Engineer: The target is a DUF5606 domain-containing protein from Sediminibacterium, possibly just one domain of it.

Target sequence: MEYNKLISVTGMSGLFEMVSSKNDGAIVKSLEDNSTKFVSSRVHNFSHLESIEVYTIRENVNLADVFKAMEASTEALPAEKDPAATKAYFQKVFPDMDFDRVYASDMKKMVKWFRILKANNVKIELTEAPEEAE

Starting minibinder: GPEDRVEVEQLSERRFRVRALGRVMGYRILSREQYIERFGEYPPALVAFLLFRRIRRRIEKRVKDPARLYRISDQLREALARIFPPIPHPGQ

In silico complex, binder last:
Amino acid sequence: MEYNKLISVTGMSGLFEMVSSKNDGAIVKSLEDNSTKFVSSRVHNFSHLESIEVYTIRENVNLADVFKAMEASTEALPAEKDPAATKAYFQKVFPDMDFDRVYASDMKKMVKWFRILKANNVKIELTEAPEEAE
Amino acid sequence: GPEDRVEVEQLSERRFRVRALGRVMGYRILSREQYIERFGEYPPALVAFLLFRRIRRRIEKRVKDPARLYRISDQLREALARIFPPIPHPGQ
């Protein structure tokens, strides 16, 4: 399953694979239980995982950069429900993160998402820029 | 300063004009059908992100000062947000 087809959905935990788009929503598959469902765009916002950015003390970075730092680290992944543990983890793994703007709930999400990505053997890679320029 | 200002104008469904660093640059994105084929949908925030990456890559070849590059990149994000949904963060 490809990183560029993964989405997060407001109000729903975990990650989903986009199966097909409709005018009023999308058919998605949960990476946690493989269930397929229709999700209304009237009620939910979809965010492609590939497009998500993380605040840093410098220029914001793509979430994939944070995940790659997590992949490269030998630090044990914390219990995601423990805000002190998740913050301490990111302070070691990605110290440029802006902890004044990245909330405990955001860090909890990133830990859970990373666990899901690894459980599904998803290769973390960004789509190359579209072919056409100028 | 005004020299760090970035303007982005959508010329058509697929064509964009970017004014930055005293230069004018043109960009053409994929069609809706091509986005649907690759990503399963036409995702405006992802389109904005991919376009941001292309433009940012050109700008960083000309701007070596990290603080200036950061300001120009923020201007670019603002300019794209007038056309597309904002690039999301984990809480959104």

Every structure and binding effect here is a computer prediction, not a measurement.

What does F49→Q do in the binder's second helix?

Analyst: It is superior by the score and becomes the parent. Phenylalanine rests against the target's E50, S51, N62 and L126. Glutamine stays against S51 and hydrogen-bonds to its backbone and to target E53, while binder R77 gains a bond to the target's N60 backbone. An amide probably suits these polar neighbours better than a ring.

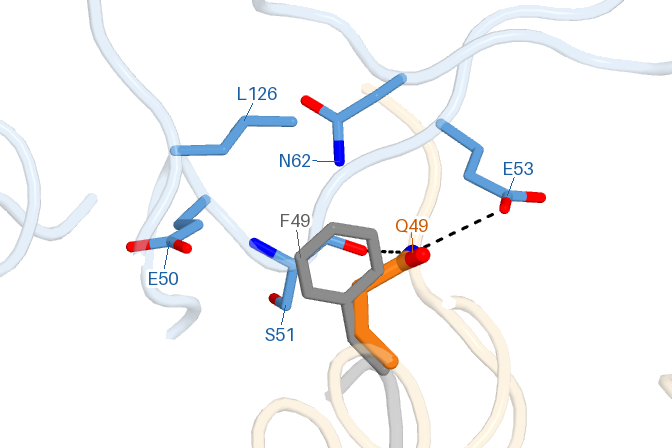
F49→Q beside target E50, S51, E53, N62 and L126, with the old side chain gray, the new one orange and target residues blue. Here and below, any dashes link polar atoms that lie close in one sampled model; the text counts only contacts that most of the models share.

Engineer: And H89→F, in the binder's C-terminal loop?

Analyst: The calculation disfavors it, so histidine stays. Both rings lie against target E53 and Y55, but only histidine hydrogen-bonds to the E53 backbone, which may explain the difference. Binder G26 also loses its backbone bond to target E134.

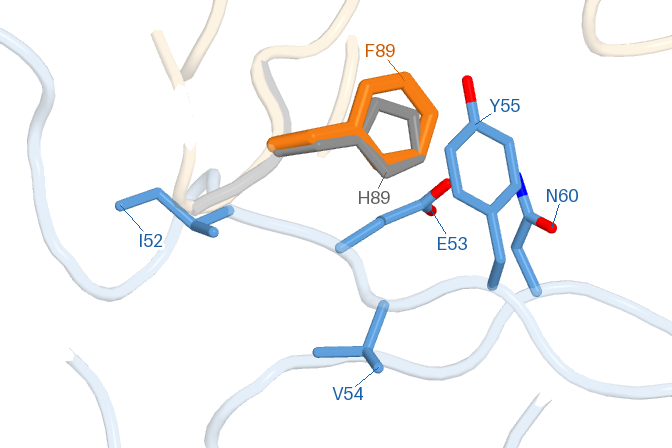
H89→F near target E53 and Y55.

Engineer: What about P90→E next door?

Analyst: That variant is inferior by the score. Proline nestles among target I52, V54, D106, M110 and W113. Glutamate keeps most of that packing and forms a salt bridge with target K109, but brings its negative charge close to D106. Binder H89 and G91 lose their bonds to the E53 backbone and D106, respectively. This largely hydrophobic pocket seems to prefer a rigid, uncharged ring.

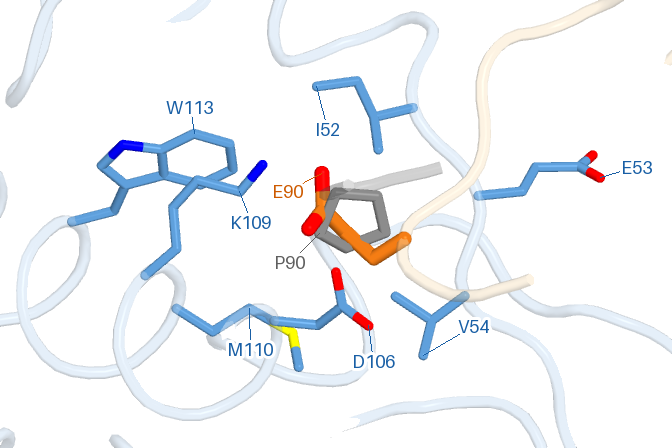
P90→E among target I52, V54, D106, K109, M110 and W113.

Engineer: How does L46→T fare in the second helix?

Analyst: It is strongly disfavored by the calculation. Leucine sits against target H48, E50 and S51, whereas with threonine no reliable bound arrangement emerges, leaving no new contacts to compare. A shorter, branched, polar side chain might weaken both that packing and the helix.

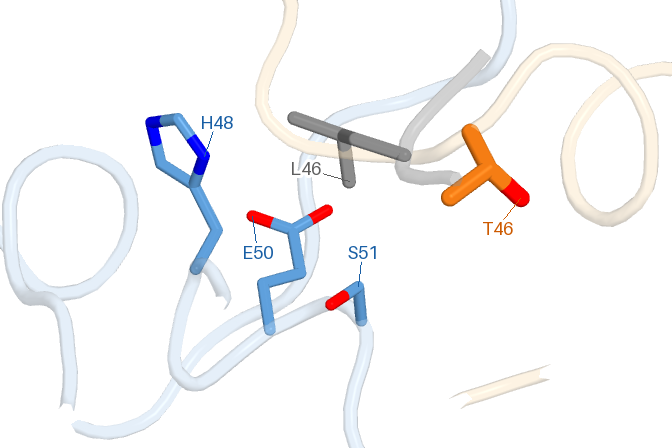
L46→T by target H48, E50 and S51.

Engineer: Suppose the amide is shortened, with Q49→N?

Analyst: The score is essentially unchanged, and the parent keeps glutamine. Asparagine retains the packing and backbone bond at target S51 but no longer bonds to E53, suggesting that this last link is dispensable.

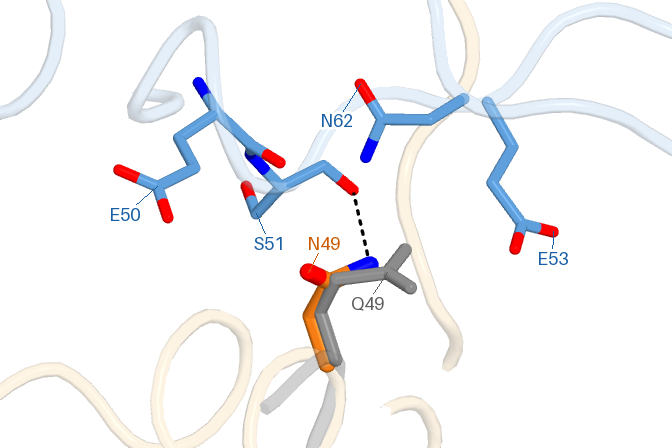
Q49→N near target S51 and E53.

Engineer: What happens with H89→L?

Analyst: By the score, it is inferior. Leucine touches target Y55 but gives up histidine's packing and hydrogen bond at E53. As with phenylalanine, a purely nonpolar side chain apparently cannot replace that polar link.

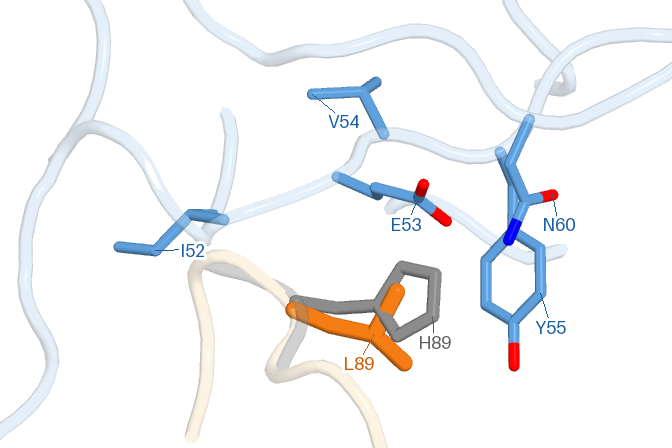
H89→L near target E53 and Y55.

Engineer: And R15→K, on the binder's second strand?

Analyst: The calculation has no real preference, so arginine remains. It forms a salt bridge with target E134, while lysine makes no lasting contact despite carrying the same charge.

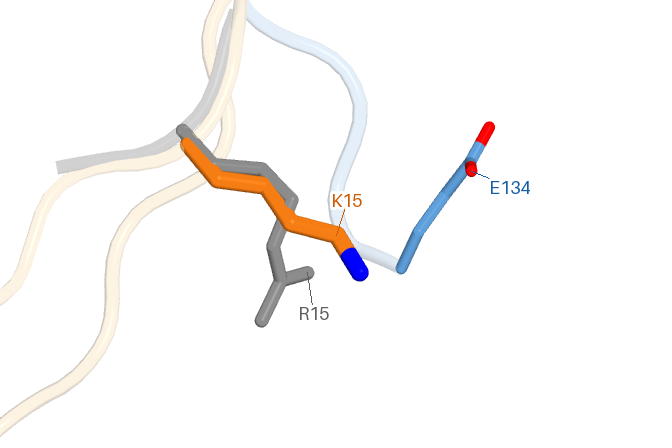
R15→K with target E134.

Engineer: Then R15→H?

Analyst: Again the variant is about level with the parent and is not kept. Histidine also gives up the bridge to target E134. That residue ends the target chain, where flexibility and exposure to water may make a salt bridge worth little.

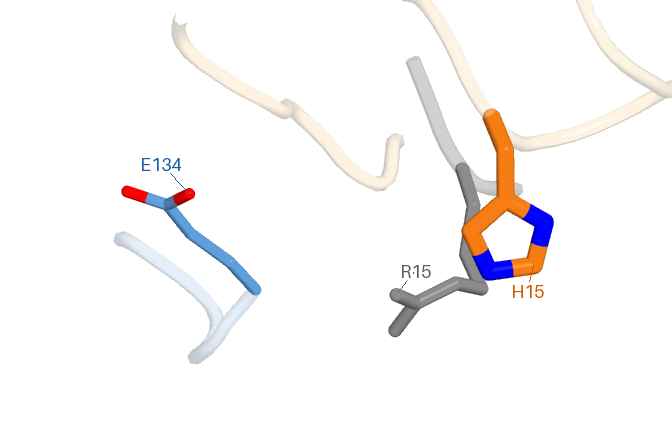
R15→H with target E134.

Engineer: What does P43→L do, in the loop before the binder's second helix?

Analyst: The calculation favors it by a large margin, making it the new parent. Proline touches only target H48, whereas leucine spreads across F46, S47 and H48. Binder E41 also leaves H48 and hydrogen-bonds to target S21. The longer hydrophobic side chain probably covers more of this strand, and removing proline may let the loop adjust.

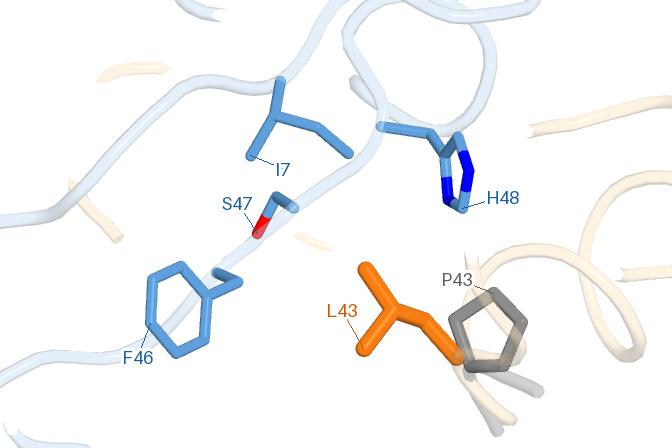
P43→L beside target F46, S47 and H48.

Engineer: How does H89→F behave in this parent?

Analyst: Here it is far inferior by the score. Phenylalanine still touches target E53, but loses histidine's backbone bond there and its packing against Y55. Binder R53 also loses its bond to the target's T127 backbone, and binder P88 leaves target S47. Histidine's hydrogen bonding again looks important.

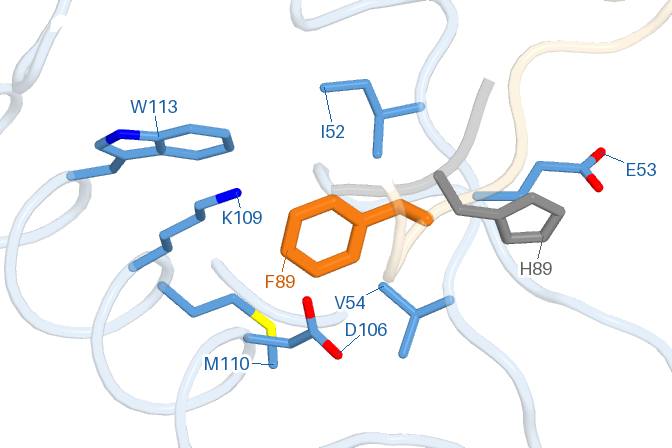
H89→F with target I52, E53, V54 and nearby residues.

Engineer: What about F39→Y in the first helix, Q49→Y, and I87→M in the C-terminal loop, all together?

Analyst: The combination is neither favored nor disfavored, and the parent stands. Y39 keeps phenylalanine's contacts with target N4, H48 and T127 and adds a hydrogen bond to T127. Y49 trades glutamine's bonds to target S51 and E53 for one to N62, lying against E50, S51 and N62. M87 touches target E53 as isoleucine does. Individual gains and losses could be cancelling.

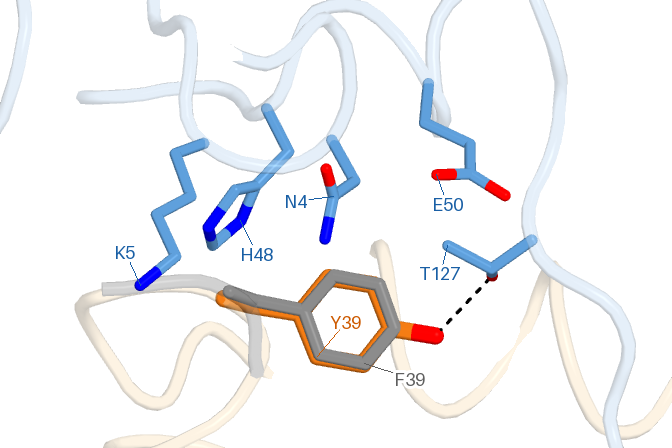
F39→Y among target N4, H48 and T127.

Engineer: And reverting with Q49→F alone?

Analyst: That is disfavored by the calculation. The ring returns to target E50, S51, N62 and L126, but glutamine's hydrogen bonds disappear, and binder L46 and R53 lose packing against E50. Glutamine, asparagine and tyrosine all hydrogen-bond from this position, so that ability seems to be what phenylalanine lacks.

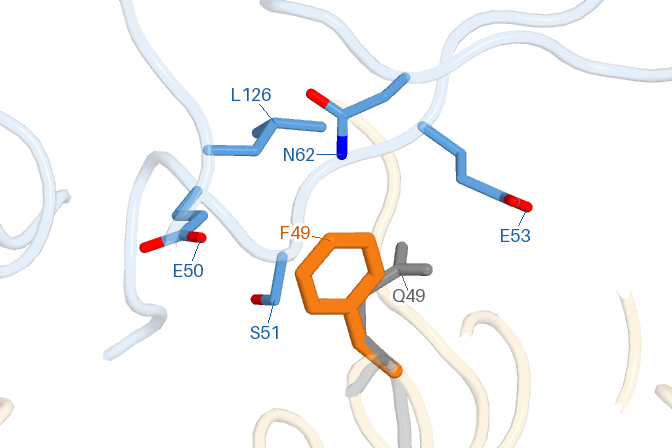
Q49→F among target E50, S51, E53, N62 and L126.

Engineer: What of R58→I, in the binder's second helix?

Analyst: It makes no appreciable difference to the score, so arginine stays. Either side chain only grazes target A133, which probably leaves little to gain or lose.

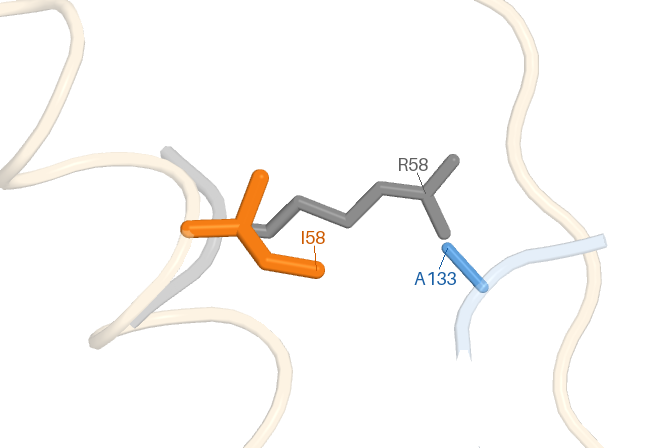
Binder R58→I near target A133.

Engineer: How about V24→R in the third strand, E37→Q in the first helix and L50→I in the second?

Analyst: Together they are heavily disfavored by the calculation. R24 skims target E134, where valine has no stable contact, and Q37 loses glutamate's faint touch on target K5. I50 settles against target T127, whereas leucine brushes E50, T127 and A129. These small shifts don't explain the drop, and no single mutation can be blamed.

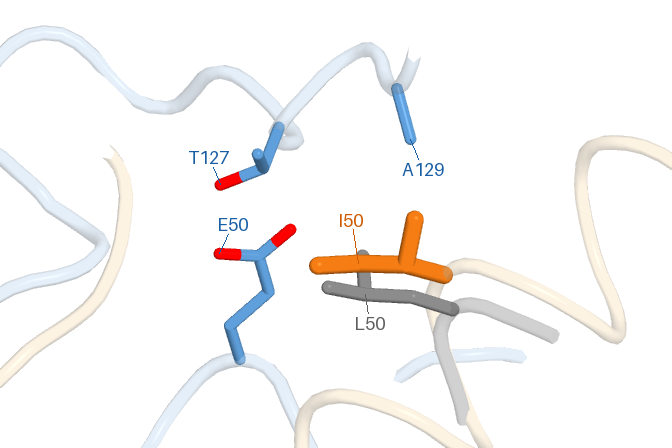
L50→I near target E50, T127 and A129.

Engineer: What does F39→H do by itself?

Analyst: The score puts it far below the parent. Phenylalanine lies against target N4, H48 and T127. Histidine hydrogen-bonds to H48 and the N4 backbone and touches target E50, but leaves T127, and the binder docks differently. Since tyrosine is tolerated, at least alongside other mutations, the larger six-membered ring may help hold the orientation.

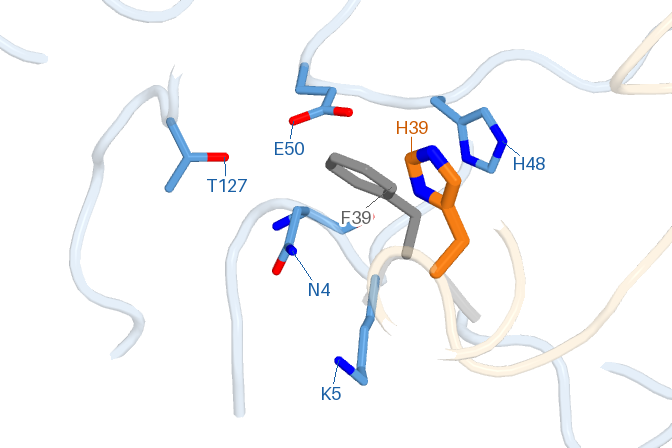
F39→H among target N4, H48, E50 and T127.

Engineer: And Q34→E in the first helix, Y70→W in the third, plus I87→M?

Analyst: This variant is superior by the score and becomes the parent. Neither residue at 34 makes a lasting target contact. W70 lies against target R58 and E59, as tyrosine does, and M87 keeps isoleucine's contact with target E53. Binder L50 gains packing on target T127, while binder P88 loses it on S47. Tryptophan's broader ring might help, but the contacts don't settle which mutation matters.

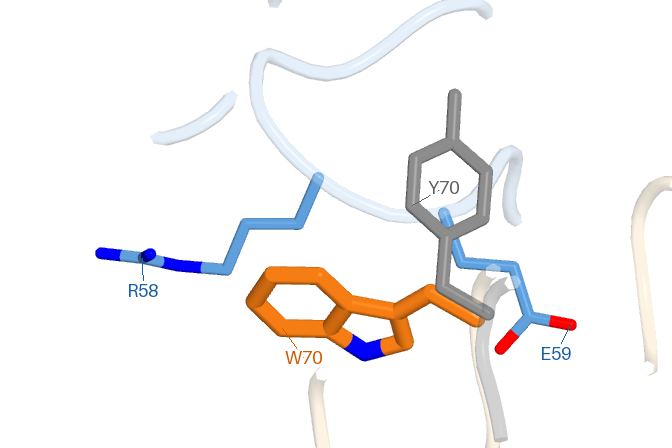
Y70→W against target R58 and E59.

Engineer: Which design comes out best overall?

Analyst: That last variant, which is far superior to the start by the score and has a confidently predicted interface. It carries Q34→E, P43→L, F49→Q, Y70→W and I87→M.

Final sequence: GPEDRVEVEQLSERRFRVRALGRVMGYRILSREEYIERFGEYLPALVAQLLFRRIRRRIEKRVKDPARLWRISDQLREALARIFPPMPHPGQ

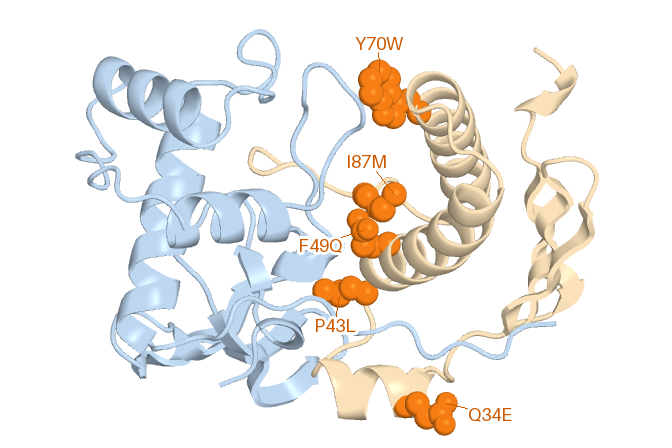
The final complex, with the target pale blue, the binder pale orange and side chains that differ from the start as orange spheres.

Engineer: So what does this target want from a binder?

Analyst: The predictions favor hydrophobic cover around the target's F46 to S51 stretch: a phenylalanine-like ring at binder position 39 and leucines at 43 and 46. Beside target S51, position 49 does best with a side chain that can hydrogen-bond, such as glutamine. In the C-terminal loop, they favor H89 bonding to the target's E53 backbone and P90 tucked against I52, M110 and W113.

The modelled interface also pairs binder R53, R56 and R77 with the target's acidic E50, E53 and E59, and sets an aromatic residue at 70 against target R58 and E59, though no variant isolates those contributions. Binder positions 15 and 58, near the target's tail, appear tolerant.

The predictions argue against histidine at 39, threonine at 46, phenylalanine at 49, nonpolar replacements at 89 and a negative charge at 90, beside target D106.